Edits to a minibinder against Saci_1285

An isoleucine on a helix of the target formed a hydrophobic meeting point for helices 2 and 3 of a 79-residue minibinder. The target was the UPF0201 protein Saci_1285 from Sulfolobus acidocaldarius. All structures and binding outcomes described here were predicted by a model, not measured.

Target sequence: MTRVIVEAVVKPSEDKDKVINAIRNFFDFDKIREEEHGMEKLLIAESNSLTSLLKLHRLLREQRILDAARKYLMKSIVGSRITFMLNKQVAAIGKLSFIDKEHESPLGPIKVTIDYKDPVIVVDWLTPKTAKGVPLWENAIPPEE

Starting binder: NLRKKRKIRENLKKARAARAIVRKHPEDKAILAKWFDALQEIDKIKAEDLEVFDEFRDDYDELHADLMYDPAKLFKPPQ

Predicted structure:
């Protein structure tokens, strides 16, 4: 079953709505909820459609980061699941920056989880291989499961 | 090589210009995005050739750290 989950922490000094906006810059979620974790809140945004990632798909091409993003996505695959992290402050300005470690995002990362039966199809859709920065293919959005 | 170094210097100049503007307009997302874009172009060169990048590491690190501090203000509550 297709599912996309995006999580981000809201530090006590932060405005929740601004963190939600940072997520929405790349992810068109259907639902969002929050959990209290001590003095912080955890935002959990969800969608069961890959159309929620059309902004991410566009940004990857605009920033010309397909090769780097593909490496992050491919190495993350476990079973039917893709996971990666983005710099939260960079997302707030409408750009993507993939990170390996949570501390690379000083106010906490944005964590993205994509569940799809054959995750390589999703990786090939989001991040095709390139030649001299130009995608070698451009697949249609994968079929819904 | 000289072409990669020239490209890094161009993007450092763009990042410094963006930083100067942000001091006057601290929540202008378009200017912050230009600042980030310049640093990301340098990141691409760093990934290709770390030795070329090493000459500029201190300048890059300063601009990168300043950018990370300025976007943190984007999450503050409205006044």
């Amino acid at each position: 079953m297709t599912r996309v989950i995006v999580e981000a922490v809201v530090k006590p000094s932060e405005d929740k709505d601004k963190v939600i906006n940072a997520i929405r810059n790349f992810f068109d979620f259907d639902k969002i909820r929050e959990e209290e974790h001590g003095m912080e809140k955890l935002l959990i945004a969800e969608s069961n459609s890959l159309t929620s990632l059309l902004k991410l798909h566009r940004l990857l091409r605009e920033q010309r980061i397909l090769d780097a993003a593909r490496k992050y996505l491919m190495k993350s695959i476990v079973g039917s699941r893709i996971t990666f992290m983005l710099n939260k402050q960079v997302a707030a300005i409408g750009k993507l920056s993939f990170i390996d470690k949570e501390h690379e995002s000083p106010l906490g990362p944005i964590k993205v989880t994509i569940d799809y039966k054959d995750p390589v199809i999703v990786v090939d859709w989001l991040t095709p291989k390139t030649a001299k920065g130009v995608p070698l293919w451009e697949n249609a959005i994968p079929p819904e499961e | 090589n000289l072409r990669k170094k020239r490209k890094i210097r161009e993007n450092l100049k763009k990042a410094r210009a963006a930083r100067a503007i942000v001091r006057k307009h601290p929540e202008d997302k378009a200017i912050l995005a230009k600042w980030f874009d310049a640093l990301q172009e340098i990141d691409k060169i760093k990934a290709e050739d770390l030795e070329v990048f090493d000459e500029f590491r201190d300048d890059y690190d300063e601009l990168h750290a300043d950018l990370m501090y300025d976007p943190a203000k984007l999450f503050k509550p409205p006044q």

That isoleucine, target I93, lay against binder L32, F36 and L74. Elsewhere, binder F75 sat among target E14, K18, V19, A22, K88, Q89, A92 and L107. Each step was built on and compared with the reference, the best design up to that point, beginning with the starting binder.

Step 1. With K44F in helix 2 and P71N in helix 3, the binder ranked far worse than the reference. Binder K44 had hydrogen-bonded to the backbone of target Q63, and P71 had rested against target Q89. A phenylalanine side chain cannot donate that bond, but the edited binder could not be placed reliably, so neither edit could be singled out.

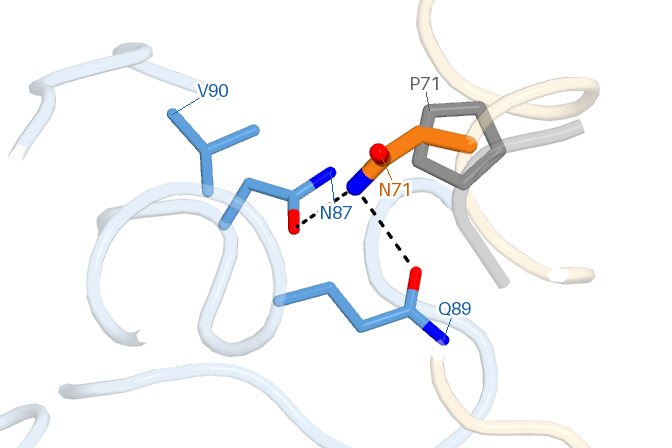
P71N near target N87, Q89 and V90, with the old binder overlaid on the new pose; close-ups show old side chains in gray, new ones in orange and target residues in blue. In every panel, a dashed line is a polar contact in that particular model; the discussion ignores those that don't recur across predictions.

Step 2. The helix 3 edits M68R and F75I ranked far lower. Binder M68 had touched target V90, while F75 had filled the pocket around target V19 and A92 and made a main-chain hydrogen bond with target D15. No dependable complex emerged. The smaller, branched isoleucine may have underfilled the pocket, or arginine may have been a poor neighbor for valine.

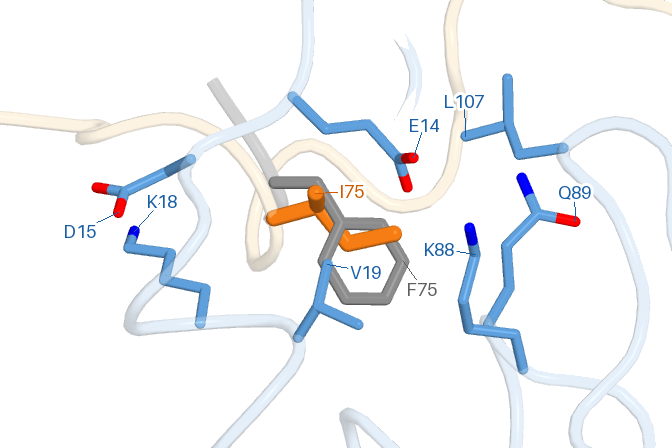
F75I with target E14, D15, K18, V19, K88, Q89 and L107.

Step 3. Together, P71N, A72K and K76D ranked far better and gave a new reference. Where proline had only leaned on target Q89, binder N71 also hydrogen-bonded to its side chain and backbone, and binder M68 gained contact with the same glutamine. Binder position 72 still only grazed target Q89 and L107. In the terminal loop, position 76 kept its backbone hydrogen bond to target K18, now with a complementary charge. The asparagine's bonds and this charge reversal were both plausible contributors, though neither was tested alone.

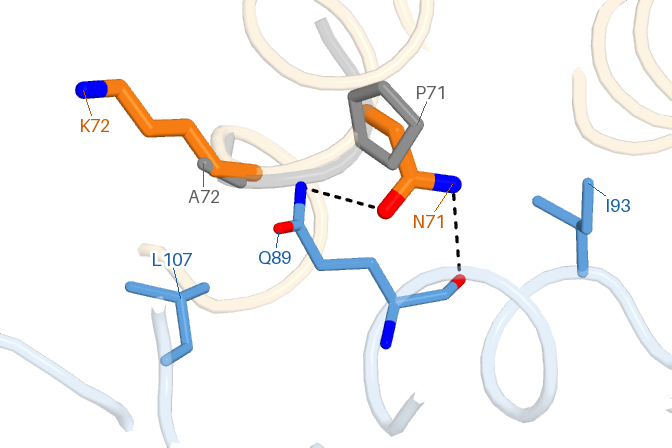
P71N and A72K with target Q89, I93 and L107.

Step 4. The combination of K44V, N71Q and F75N ranked far worse. In the reference, binder K44 had bonded to the backbones of target Q63 and R64, N71 had bonded to target Q89, and F75 had occupied its pocket. The new placement was too uncertain to interpret. Exchanging a large ring for a small polar amide was a likely cost, although the other edits could also have mattered.

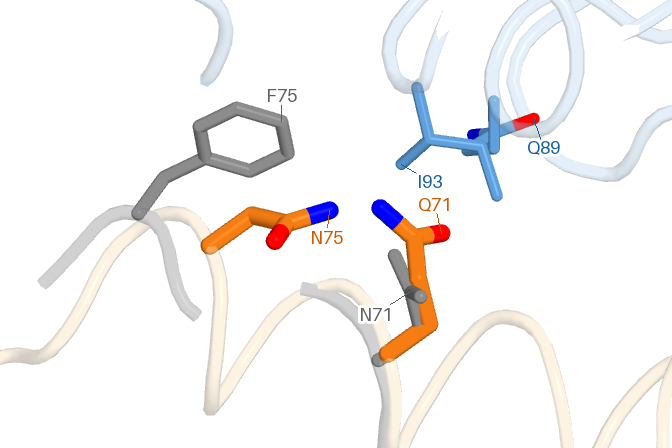
F75N and N71Q near target Q89 and I93, with the old binder overlaid on the new pose.

Step 5. A binder carrying K44F and K72A ranked lower. Its F44 lay against target R64 and I65, replacing the lysine's hydrogen bonds with packing, while A72 stayed at the fringe of target Q89 and L107. Binder F75 gained contact with target A22. However, binder A33 left target K95, M68 left target Q89, and Q40 lost its bond to the backbone of target L96. These shifts did not show which edit was responsible, and the step 3 design remained the reference.

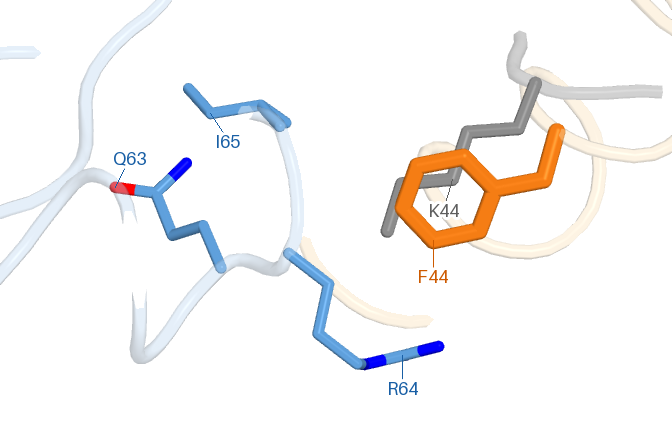
K44F with target Q63, R64 and I65.

Step 6. Editing adjacent helix 2 residues, F36L and D37Q, gave a design that ranked far lower. Binder F36 had spanned target V90, I93, K95 and S97, and D37 had formed a salt bridge with that same K95. The model found no convincing arrangement. Leucine offers less surface and glutamine has no charge, so the pair probably eroded both the packing and the electrostatic match at this patch.

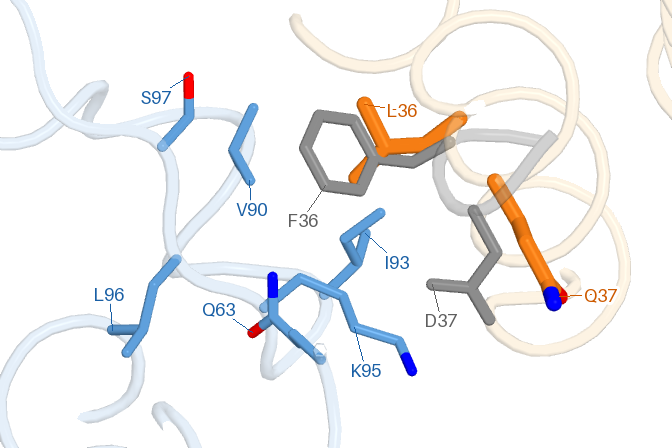
F36L and D37Q with target Q63, V90, I93, K95, L96 and S97.

Step 7. F36I with K44Y ranked far worse. Binder D37 was retained this time, but the ring over target V90 and I93 was removed, as was the lysine that had bonded to target Q63 and R64. New contacts could not be assigned with confidence. The result was consistent with position 36 needing a broad aromatic face, although each replacement there came with another edit.

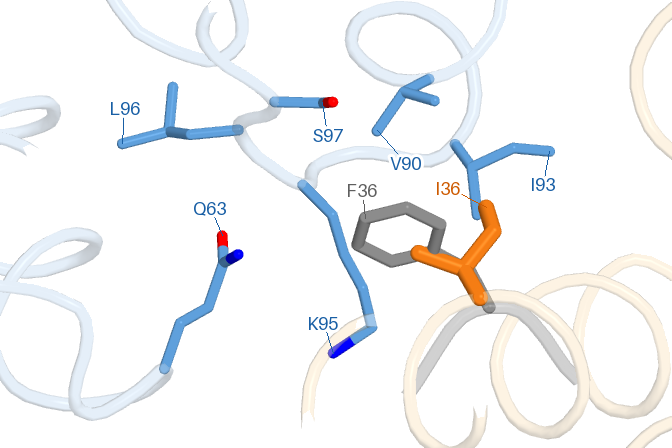
F36I with target Q63, V90, I93, K95, L96 and S97.

Step 8. After A33Q, N71T and F75K, the binder ranked far lower. Its A33 had touched target K95, and N71 had bonded to target Q89. The prediction gave no trustworthy geometry for their replacements. On chemical grounds, lysine seemed ill suited to position 75, where it would bring a positive charge into a partly hydrophobic pocket bordered by target K18 and K88.

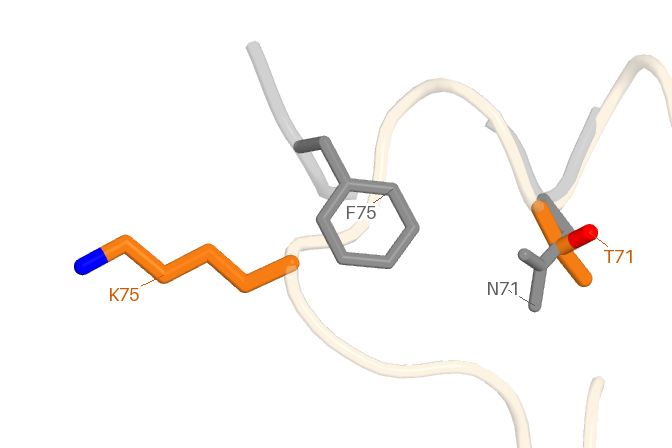
F75K and N71T, with the old binder overlaid on the new pose.

Step 9. Edits near the chain ends, L2K, P78K and Q79R, ranked worse. Binder position 2 made no lasting target contact in either form. P78 had rested on target D15, whereas K78 only brushed target K18. Binder position 79, previously free, now set an arginine against that positively charged K18. Repulsion and the lost proline contact offered a reasonable explanation.

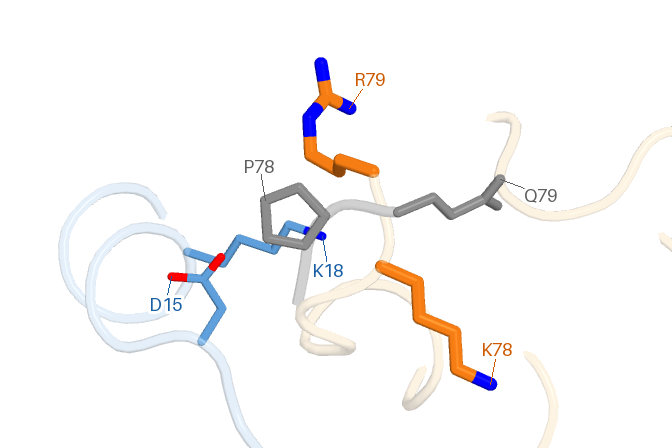
Q79R and P78K with target D15 and K18.

Step 10. The pair D59E and K72A probably ranked lower. Binder position 59 stayed out of the interface, and position 72 remained in marginal contact with target Q89 and L107. Binder N71 lost a hydrogen bond to target Q89, which suggested an indirect effect, but the edited residues' own contacts explained little. Neither edit was kept.

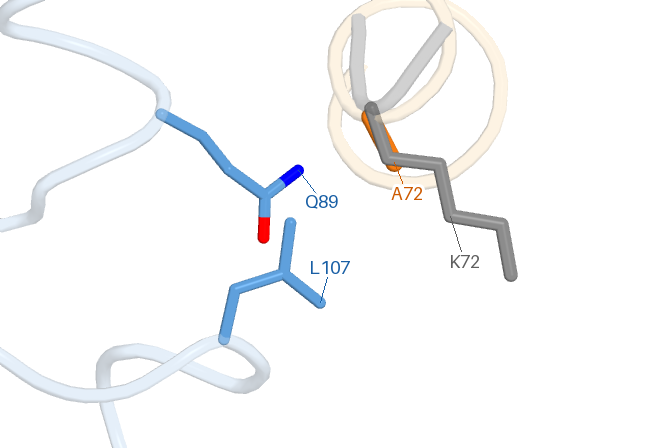
K72A with target Q89 and L107.

Step 11. Introducing Q40V, K44W and P77R produced a binder that ranked far worse. Binder Q40 had hydrogen-bonded to target Q63 and the backbone of L96 while lying against target I65. K44 had bonded to the nearby target backbone, and P77 had merely skimmed target S13 and D15. No reliable docking was obtained. Valine has neither glutamine's reach nor its amide, which may have contributed, as may the bulk of tryptophan.

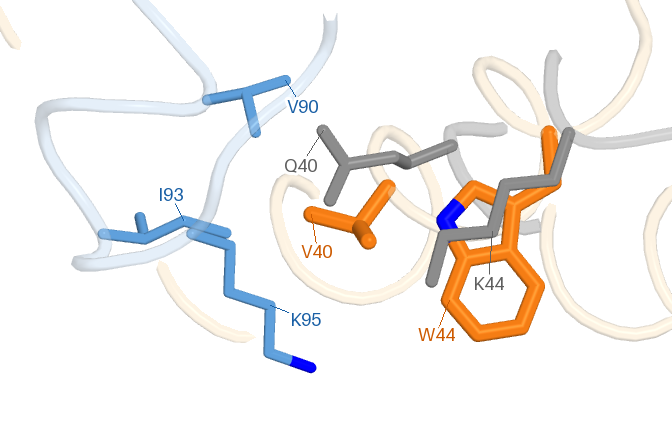
Q40V and K44W near target V90, I93 and K95, with the old binder overlaid on the new pose.

Step 12. With Q40S and F75Y, the design ranked far lower. Its position on the target was unresolved. Serine may have been too short to bridge target Q63 and L96 as binder Q40 had done. Tyrosine preserved the ring at position 75, but its hydroxyl may have fitted poorly near target V19 and A92. Either edit could have accounted for the drop.

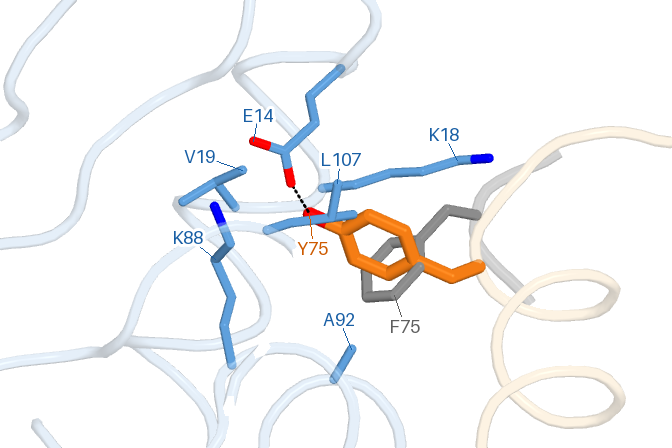
F75Y near target E14, K18, V19, K88, A92 and L107, with the old binder overlaid on the new pose.

Step 13. K44F and N71L ranked higher than the step 3 reference and were carried forward. Both exchanged hydrogen bonds for packing: binder F44 lay on target R64 and I65, and L71 covered target Q89, V90 and I93. Binder K29 also reached target I93, K72 settled on target L107, and F75 met target A22. The contacts that binder A33, Q40 and M68 had lost in step 5 were lost again. Since F44 behaved alike in both steps, the better result probably reflected leucine's fit to the hydrophobic patch, the retention of K72, or both.

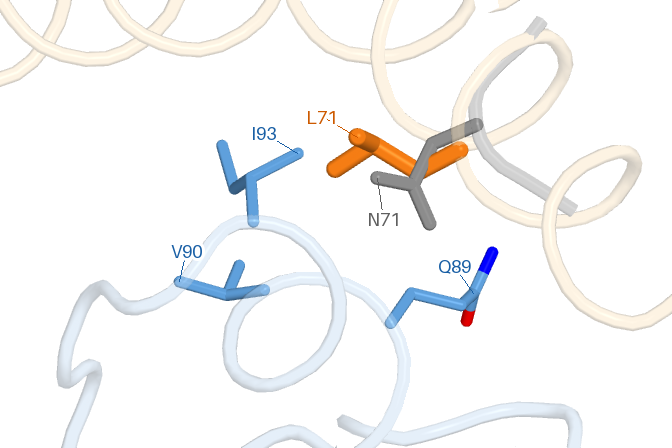
N71L with target Q89, V90 and I93.

Step 14. Adding R3K, H64Y and K72A gave a design that ranked slightly better and became the reference. Binder position 3 stayed away from the interface, and Y64 lightly touched target N87, where histidine had made no lasting contact. Binder A72 rested on target Q89, whereas the lysine had rested on target L107. These contacts did not clearly explain the small gain. K72A had also appeared in steps 5 and 10, so alanine could not be called generally preferable.

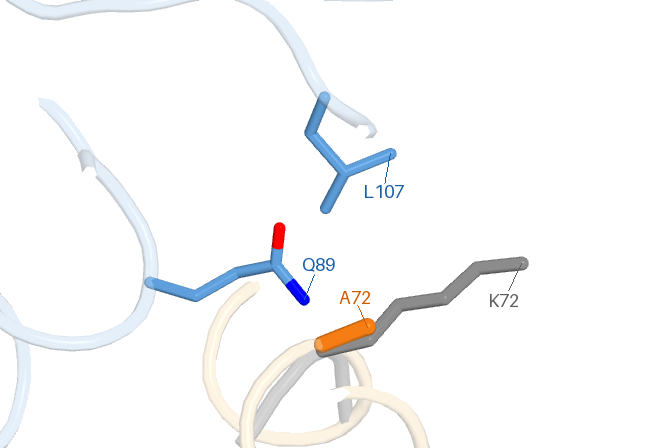
K72A with target Q89 and L107.

Step 15. L32M and D70Y left the ranking about unchanged and were not adopted. Binder M32 only grazed target I93, against which leucine had packed, and position 70 had no persistent target contact before or after. Binder M68 gained target V90 and A72 gained target L107, while F36 lost target I93 and the M68 backbone lost its bond to target Q89. Gains and losses may have offset each other.

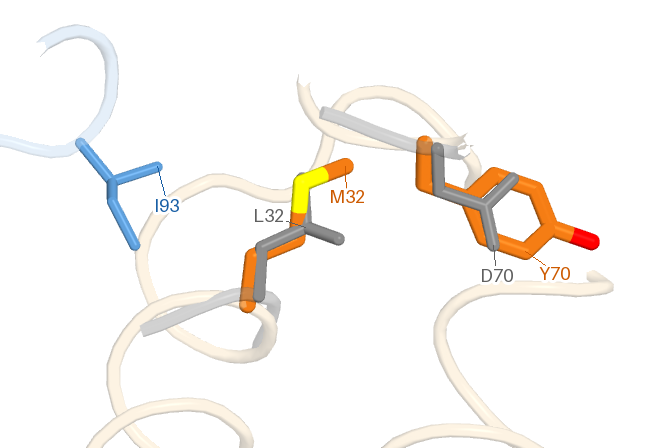
L32M and D70Y with target I93.

The best design overall came from step 14 and ranked far better than the start, with a confidently predicted interface. Its net edits were R3K, K44F, H64Y, P71L and K76D, position 72 having returned to alanine.

Final binder: NLKKKRKIRENLKKARAARAIVRKHPEDKAILAKWFDALQEIDFIKAEDLEVFDEFRDDYDELYADLMYDLAKLFDPPQ

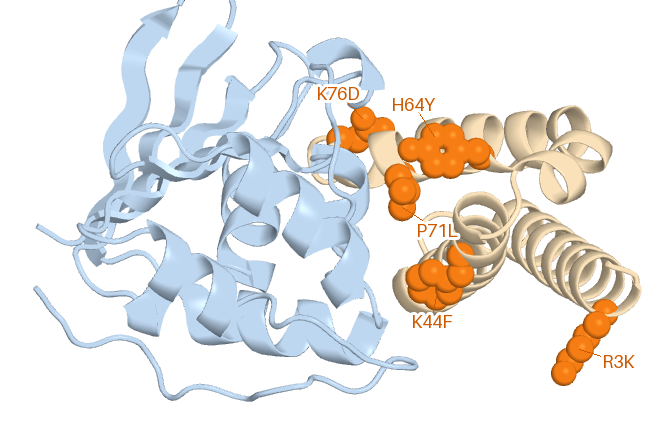
The final complex, with the target in pale blue, the binder in pale orange and side chains that differ from the start as orange spheres.

The predictions favored a binder anchored by phenylalanines: F75 in the pocket around target V19, A22, A92 and L107, and F36 across target V90, I93, K95 and S97. Every design that replaced either ranked far worse, even with tyrosine at 75, although other edits were always present. Leucines at binder positions 32, 71 and 74 extended the hydrophobic cover over target V90, A92 and I93, with hydrogen-bonding asparagine a workable alternative at 71. At binder position 44, lysine could bond to the target backbone, while phenylalanine against target R64 and I65 was favored only alongside L71.

Around this core, the preferred design kept binder Q40 bonded to target Q63 and matched basic target residues with acids: binder D37 with target K95, E41 with target R64, and D76 near target K18, which its backbone engaged. The predictions argued against designs that shortened Q40, neutralized D37, put arginine in place of M68, or made the binder's tail more positive beside target K18.